# Fitting a nanobody to ClgR

How does a protein grip a surface made largely of charged and polar side chains? Water already serves such groups well, so a binder that buries them must offer replacement partners at the proper distance and angle. The site considered here, on the transcriptional regulator ClgR, poses this problem across two helical stretches and the short loop between them, with leucines set among the polar residues.

Target sequence: MILVRQEIGDVLRDLRLQKGKTLRQVAGRASVALGYLSEVERGQKEASSEILAAVADALDVPISSIMREVGDRISVLEGLQTFPDVVPDDLASLGGDYAQPELSLR

Starting nanobody sequence: QLQLVESGGGLVQAGGSMRLSCAASGSISDYQFGWHRQAPGKQRELVAAIDEEATYYDDSVKGRFTISRDNTKNTVYLQMNSLKVEDTAVYYCARNKGNTDSSGAYWGQGTQVTVSS

This is the structural model for those sequences.
Amino acid sequence: MILVRQEIGDVLRDLRLQKGKTLRQVAGRASVALGYLSEVERGQKEASSEILAAVADALDVPISSIMREVGDRISVLEGLQTFPDVVPDDLASLGGDYAQPELSLR
Amino acid sequence: QLQLVESGGGLVQAGGSMRLSCAASGSISDYQFGWHRQAPGKQRELVAAIDEEATYYDDSVKGRFTISRDNTKNTVYLQMNSLKVEDTAVYYCARNKGNTDSSGAYWGQGTQVTVSS
């Protein structure tokens, strides 16, 4: 089962580490409890819209960038699940919008 | 004044393993550490990062490299397995400055890793 909160948590953690910030630094700037942000990053809590906005601001990234990356990761996971029995659909319908993405090795 | 001293680099054959160490002159507990590398003619890139909660790996090293730390020795490690010629670079240890307003890092002087085919 693909858990959206898990993918959101993974993206937030990866962005935080890429930006060189500790969990304490982001939690402090976003005004959220350290333990709560830890649970969000581990996919154990759902971040509300307000919390996601505060964390995005603390990371200096747009929410749209976060959601696009989450969508991309989910799309890869759905693509891996989509093809065990799929005969290629009409190439016109696939070739317009969707190519099988190469799996990201993060 | 914080000092970071890398060690463990050298020459290794492709497919081999090597462990880098980064000794810090102070406590490492509340900070993020990163290993960065710079190949000749390329930009310095983040390879792996660690803090008290999590680790991060660049896609090019995921599954082959492991970052870890020992708080009692104030040391951060990078275990590098299945080395490739493309991993040849100067490897730098860096620590964040631990302030929400700081954009900089403290850097070591680097250690050369050379992977021969």

Every structure and binding outcome described here is computed rather than measured. Each round compares a variant with the running best, which is initially the starting nanobody. Mutations are always in the binder, and residues are numbered sequentially along each chain, not by an antibody scheme.

## CDR2 and its neighbouring loops

Q: Round 1. Say we engineer A54S into CDR2. Gain, loss, or no real change in binding?

A: A predicted loss. Binder Ala54 rests against target Arg13, and serine does too, so the contacts alone do not explain the result. Possibly the added hydroxyl gives up water without finding a partner.

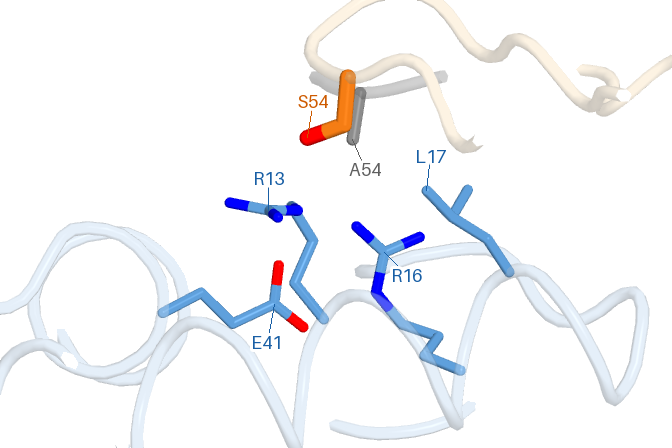
A54S, with the old side chain in gray, the new one in orange, and target Arg13, Arg16, Leu17 and Glu41 in blue. Here and below, any dashes link polar atoms that lie close in one sampled model; the text follows the consensus of the predictions, so the two can differ.

Q: Round 2. Does D51N/T100Y damage binding to the target?

A: It does; predicted binding suffers badly. Binder Asp51 in CDR2 forms a salt bridge with target Arg16, while Thr100 in CDR3 lies against target Gln25. The variant cannot be placed reliably. Asparagine removes a charge and tyrosine adds bulk, but this round cannot separate their effects.

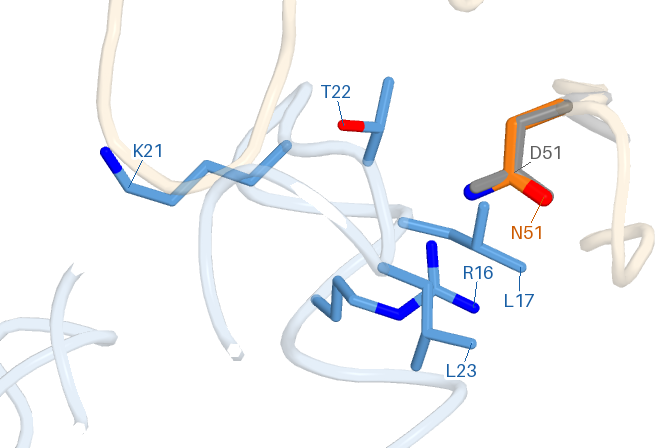
D51N, overlaid on the earlier design's pose, near target Arg16, Thr22 and Leu23.

Q: Round 3. Could you say whether the binder attaches better after D51A?

A: No, it is predicted to attach far less well. Alanine has no carboxylate to offer target Arg16, and no dependable binding arrangement emerges. Because this mutation comes alone, it suggests that the salt bridge is an anchor.

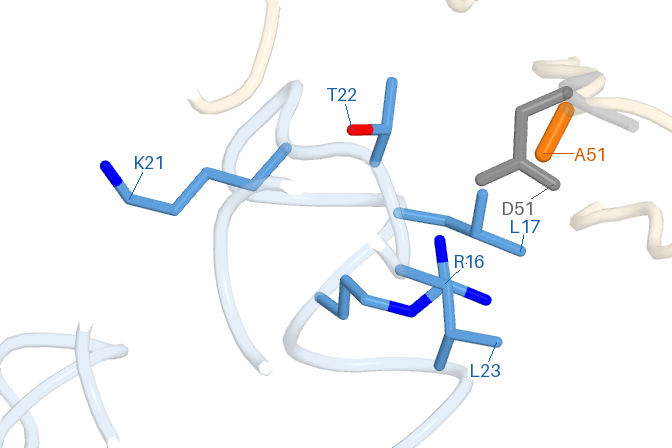
D51A, overlaid on the earlier pose, near target Arg16, Thr22 and Leu23.

Q: Round 4. Would you rate Y56K as positive, negative, or null for affinity?

A: Strongly negative, by prediction. Binder Tyr56 in CDR2 lies across target Asp14, Leu17 and Gln18 and hydrogen-bonds to that glutamine. With lysine, the binder's placement becomes uncertain. A flexible, charged chain probably cannot cover this helix as a flat ring does.

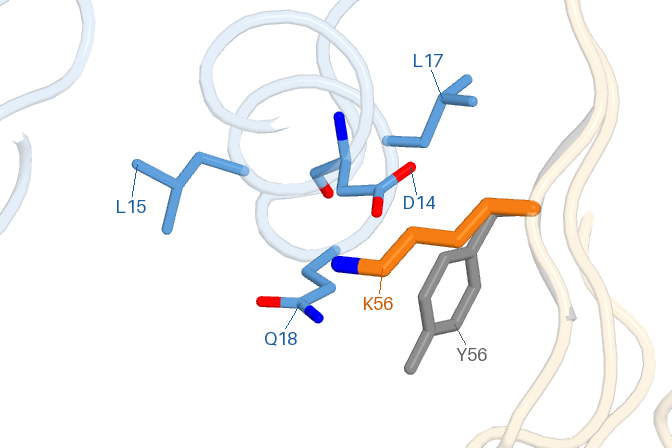
Y56K, overlaid on the earlier pose, near target Asp14, Leu17 and Gln18.

Q: Round 5. Say we introduce Y57Q into CDR2. Gain, loss, or no real change?

A: No real change is predicted, and the mutation is not kept. Neither tyrosine nor glutamine makes lasting contact with the target here. Neighbours in sequence can have very different roles.

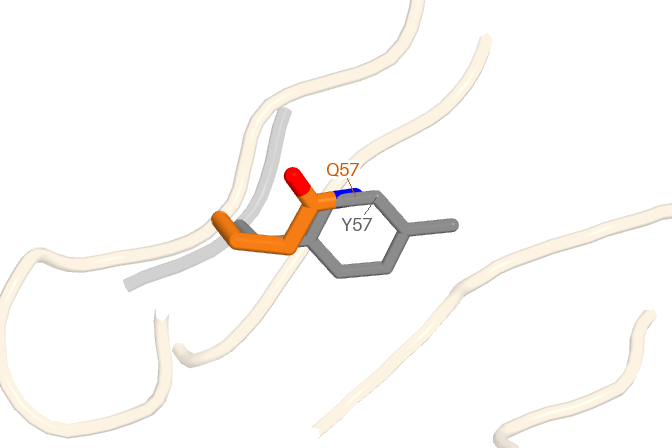
Y57Q, with no target residue close enough to be drawn.

Q: Round 6. Does Y56N damage binding?

A: It does; modelled binding suffers greatly. The tyrosine's contacts with target Asp14, Leu17 and Gln18 give way to an ill-defined complex. Asparagine can form hydrogen bonds, but it presumably lacks the reach and surface of the ring.

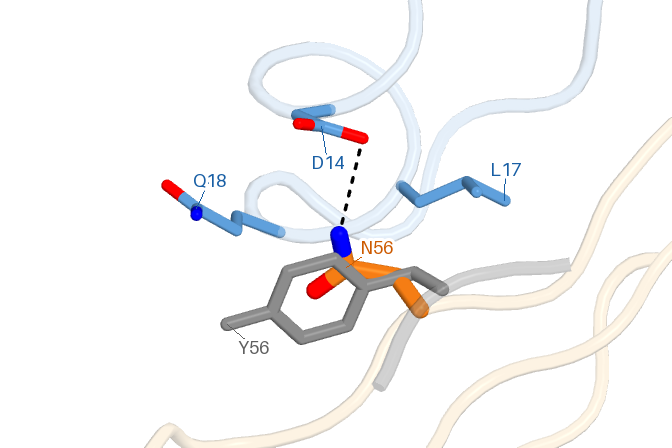
Y56N beside target Asp14, Leu17 and Gln18.

Q: Round 7. After T100L, does the binder attach better than before?

A: No, it is expected to attach less well. Binder Thr100 sits against target Gln25, whereas the leucine variant has no trustworthy placement. A larger, wholly nonpolar side chain may be a poor match for this polar neighbour.

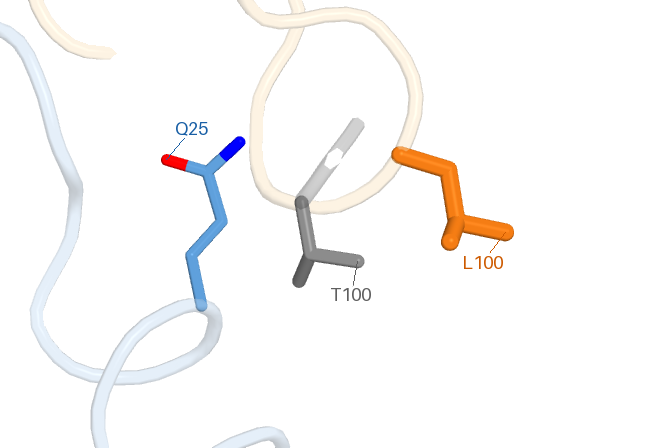
T100L, overlaid on the earlier pose, near target Gln25.

Q: Round 8. Is T55Q positive, negative, or null for affinity?

A: Null, by prediction, and it is not carried forward. Threonine and glutamine at this CDR2 position both merely graze target Arg13 and Leu17. The backbone of binder Gly98 gains a hydrogen bond to target Gln25, without evident benefit.

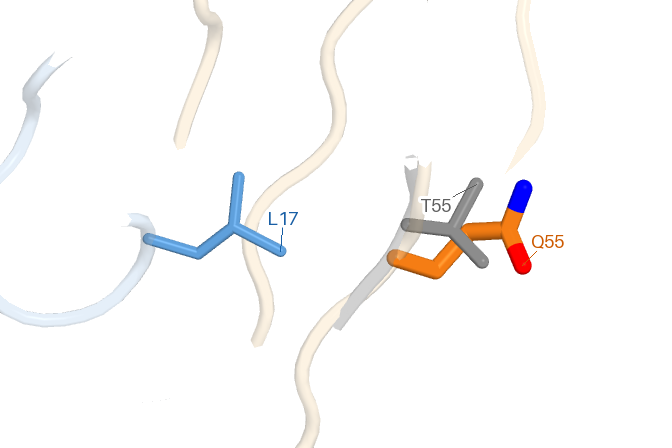
T55Q beside target Leu17.

Q: Round 9. Say we build in D30E/Y56N. Gain, loss, or no real change?

A: A large predicted loss. Binder Asp30 in CDR1 only brushes target Thr22, while Tyr56 covers the helix around target Leu17. The double mutant finds no reliable position. Y56N alone is similarly damaging in round 6, so little can be concluded about D30E.

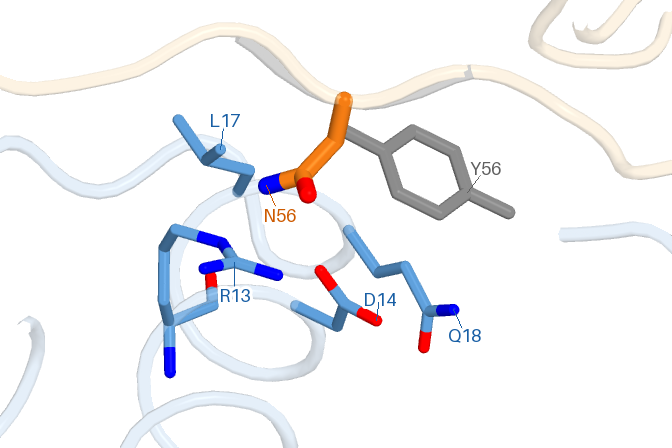
Y56N, overlaid on the earlier pose, near target Arg13, Asp14, Leu17 and Gln18.

## CDR2 and CDR1 along the target's helix and loop

Q: Round 10. Does D51E damage binding to the target?

A: It doesn't; predicted binding improves, and this variant becomes the running best. Binder Glu51 keeps the salt bridge to target Arg16, and now also presses against target Thr22 and hydrogen-bonds to the backbone of target Leu23. The extra methylene plausibly lets the same charge reach more partners. Elsewhere, the backbone of binder Thr55 gains a hydrogen bond to target Arg13, while binder Glu53 loses its packing against target Leu23.

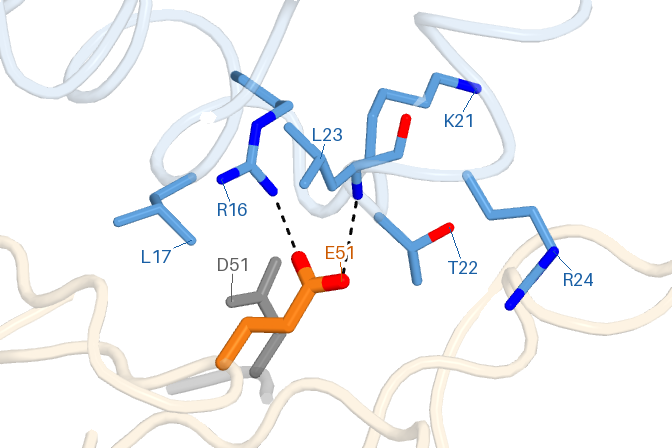
D51E beside target Arg16, Thr22 and Leu23.

Q: Round 11. Could you say whether the binder attaches better after Q32P?

A: No, it attaches less well in the prediction. Binder Gln32 in CDR1 contacts target Leu17 and Gly20 and hydrogen-bonds to the backbone of target Lys21. Proline lies along target Gly20, Lys21 and Thr22, but gives up both the hydrogen bond and the leucine contact, which may explain the cost.

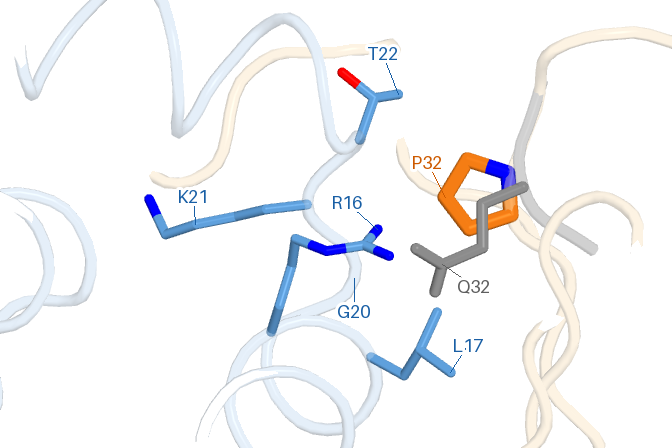
Q32P beside target Leu17, Gly20, Lys21 and Thr22.

Q: Round 12. Would you rate E51V as positive, negative, or null for affinity?

A: Strongly negative, as computed. Valine can reproduce neither the salt bridge to target Arg16 nor the hydrogen bond to the backbone of target Leu23, and the complex becomes uncertain. A nonpolar group probably leaves these partners unsatisfied.

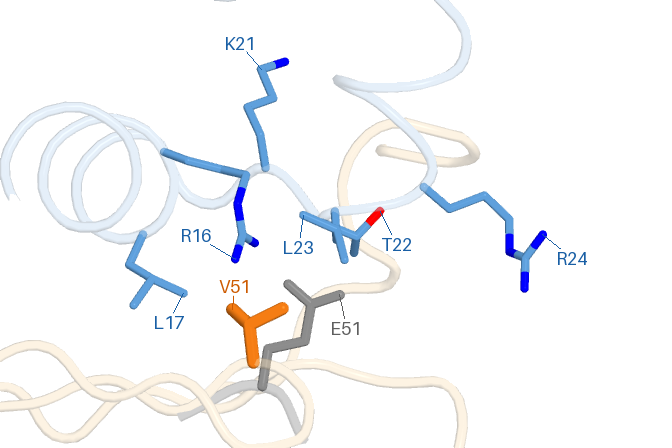
E51V, overlaid on the earlier pose, near target Arg16, Thr22 and Leu23.

Q: Round 13. Say we engineer Q32M into the binder. Gain, loss, or no real change?

A: A predicted loss. Methionine spreads over target Leu17, Gly20, Lys21 and Thr22, but lacks glutamine's hydrogen bond to the loop backbone. The bond between binder Thr55 and target Arg13 also disappears. Wider packing by a long, flexible chain apparently does not repay these losses.

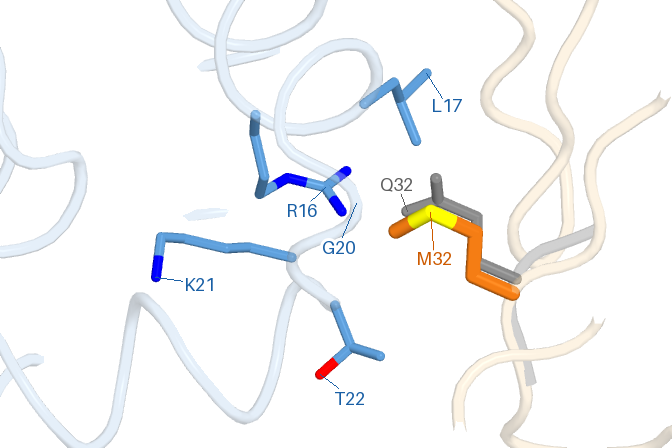
Q32M beside target Leu17, Gly20, Lys21 and Thr22.

Q: Round 14. With Glu51 now in the binder, does Y56N damage binding?

A: It does; predicted binding again suffers severely. Without the ring against target Asp14, Leu17 and Gln18, no convincing arrangement is found. The added contacts of binder Glu51 seem unable to compensate.

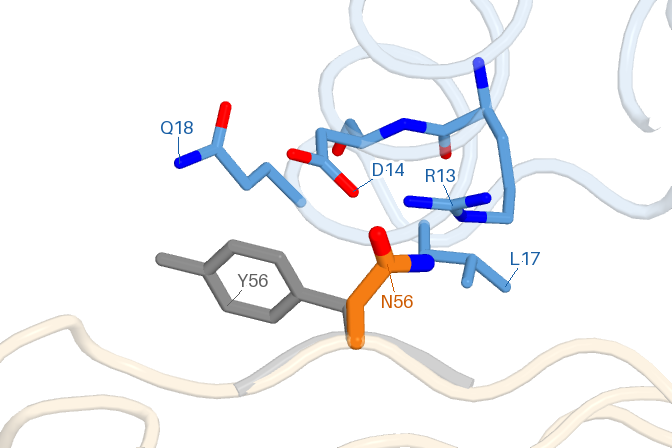
Y56N, overlaid on the earlier pose, near target Arg13, Asp14, Leu17 and Gln18.

## CDR3 and the centre of the interface

Q: Round 15. After N99T/S102D, does the binder attach better than before?

A: Yes, it is predicted to attach better, and both CDR3 mutations join the running best. Binder Asn99 by now only skims target Gln25, whereas Thr99 makes a backbone hydrogen bond to target Thr22. Binder Ser102 has no regular partner, while Asp102 lightly touches target Lys21 and Gln25, perhaps drawn by the lysine's charge. The bond from binder Thr55 to target Arg13 is lost. Neither mutation is tested alone, so the credit belongs to the pair.

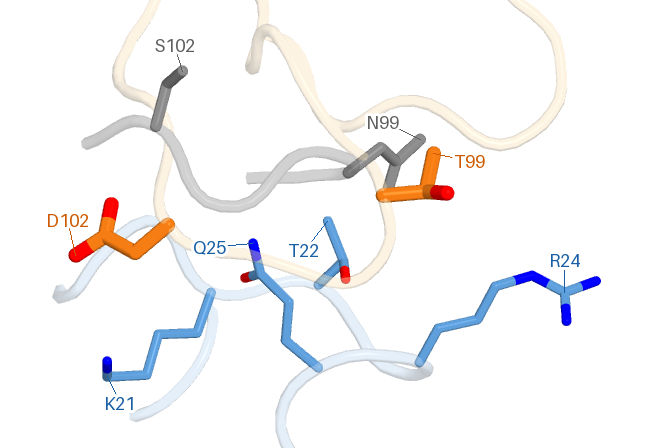
N99T/S102D beside target Lys21, Thr22, Arg24 and Gln25.

Q: Round 16. Is D101Y positive, negative, or null for affinity?

A: Strongly negative, by prediction. Binder Asp101 in CDR3 hydrogen-bonds through its backbone to target Gln25, and the tyrosine variant cannot be positioned with any certainty. Tyrosine has the same backbone atoms, so that contact does not by itself explain the loss.

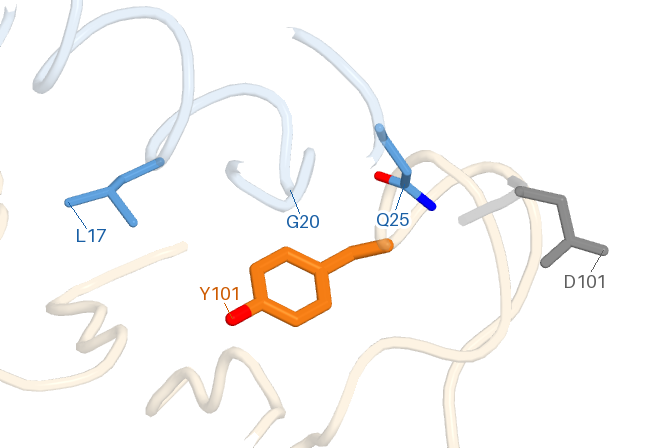
D101Y, overlaid on the earlier pose, near target Leu17, Gly20 and Gln25.

Q: Round 17. Say we introduce E51R. Gain, loss, or no real change?

A: A large predicted loss. Glutamate engages target Arg16, Thr22 and Leu23, while arginine yields no well-defined complex. A bulky positive group would probably repel target Arg16, consistent with the poor showing of every variant that lacks an acid here.

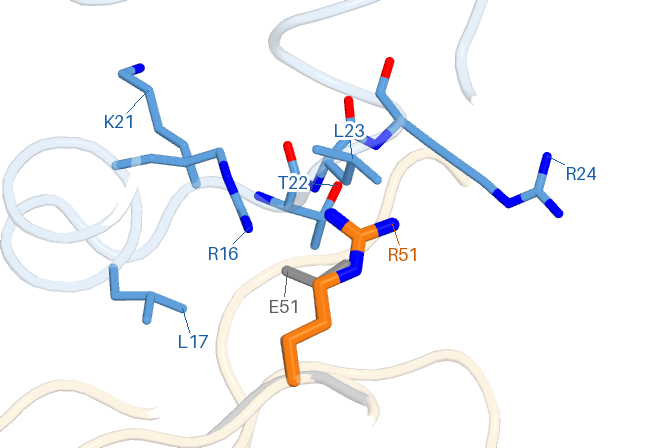
E51R, overlaid on the earlier pose, near target Arg16, Thr22 and Leu23.

Q: Round 18. Does Q32V damage binding to the target?

A: It doesn't; computed binding improves, and Q32V enters the running best. Valine trades glutamine's hydrogen bond for packing across target Leu17, Gly20, Lys21 and Thr22. Binder Ala49 now meets target Leu17, and the backbones of binder Thr55 and Thr99 gain hydrogen bonds to target Arg13 and Gln25, respectively.

Methionine touches the same residues, so nonpolar character alone is no explanation. Compact valine may let nearby loops settle closer while keeping the leucine contact that proline loses. However, those two were tested before CDR3 changed.

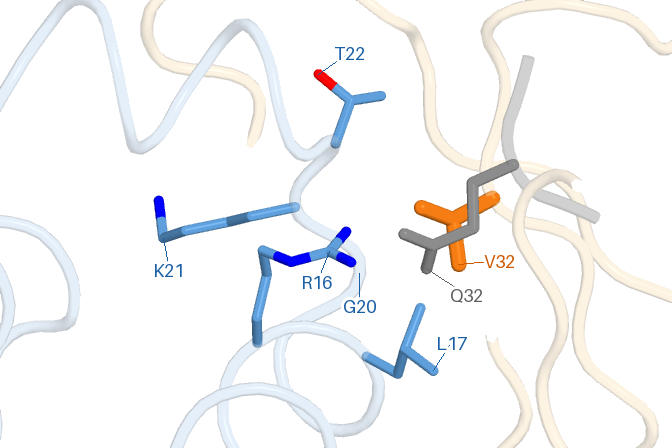
Q32V beside target Leu17, Gly20, Lys21 and Thr22.

Q: Round 19. With Val32 in place, does the binder attach better after D101Y?

A: No, it is predicted to attach about as before, and the mutation is not kept. Binder Asp101 now has no persistent target contact. Tyr101 lies against target Lys21, Gln25 and Arg29, and hydrogen-bonds through its backbone to target Lys21 and through its side chain to the backbone of target Ala58. Target Gln25 gains hydrogen bonds with binder Asn96 and Thr100 but loses the one with Thr99.

More contacts need not mean better predicted binding. The contrast with round 16 also suggests that a mutation's effect depends on the rest of the binder.

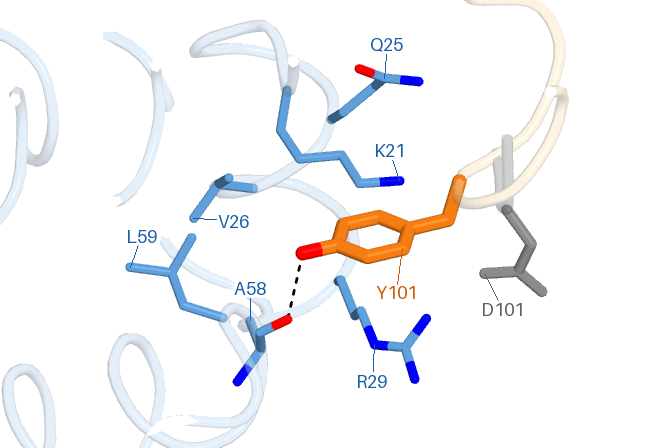
D101Y beside target Lys21, Gln25, Arg29 and Ala58.

## The interface as a whole

The best design overall is the round 18 variant, carrying Q32V/D51E/N99T/S102D. It is predicted to bind far better than the start, with a confidently modelled interface.

Final sequence: QLQLVESGGGLVQAGGSMRLSCAASGSISDYVFGWHRQAPGKQRELVAAIEEEATYYDDSVKGRFTISRDNTKNTVYLQMNSLKVEDTAVYYCARNKGTTDDSGAYWGQGTQVTVSS

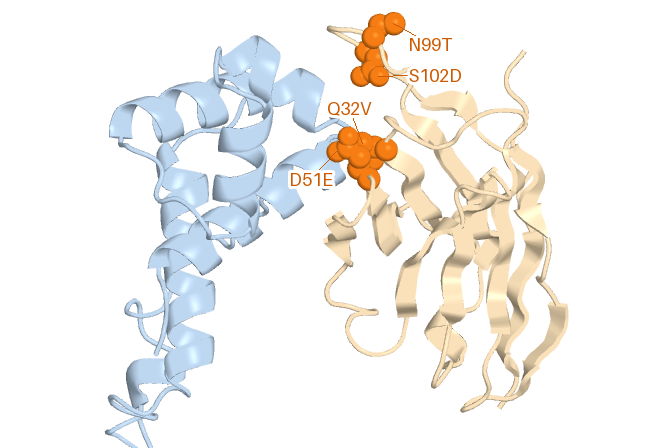
The final complex, with the target pale blue, the binder pale orange, and side chains that differ from the start as orange spheres.

What does ClgR want from a binder? The predictions favor anchors at CDR2 positions 51 and 56. Position 51 calls for an acid to pair with target Arg16, preferably glutamate, which also reaches target Thr22 and Leu23. Position 56 favors tyrosine, with its ring across the helix and its hydroxyl bonded to target Gln18.

Around these, the predictions favor compact nonpolar side chains: valine at binder position 32, against target Leu17 and the adjoining loop, and alanine at 54, against target Arg13. Binder Ala49 and framework Leu46 add packing against target Leu17 and Gln18, though neither is varied. In CDR3, Thr99 and Asp102 are favored as a pair, with the threonine's backbone engaging target Gln25. Binder positions 55 and 57 each tolerate glutamine.

Above all, the predictions argue against removing or reversing the charge at binder position 51, and against replacing the ring at 56 with lysine or asparagine. Proline or methionine at 32, serine at 54 and leucine at 100 carry smaller but clear costs, while tyrosine at 101 is at best neutral.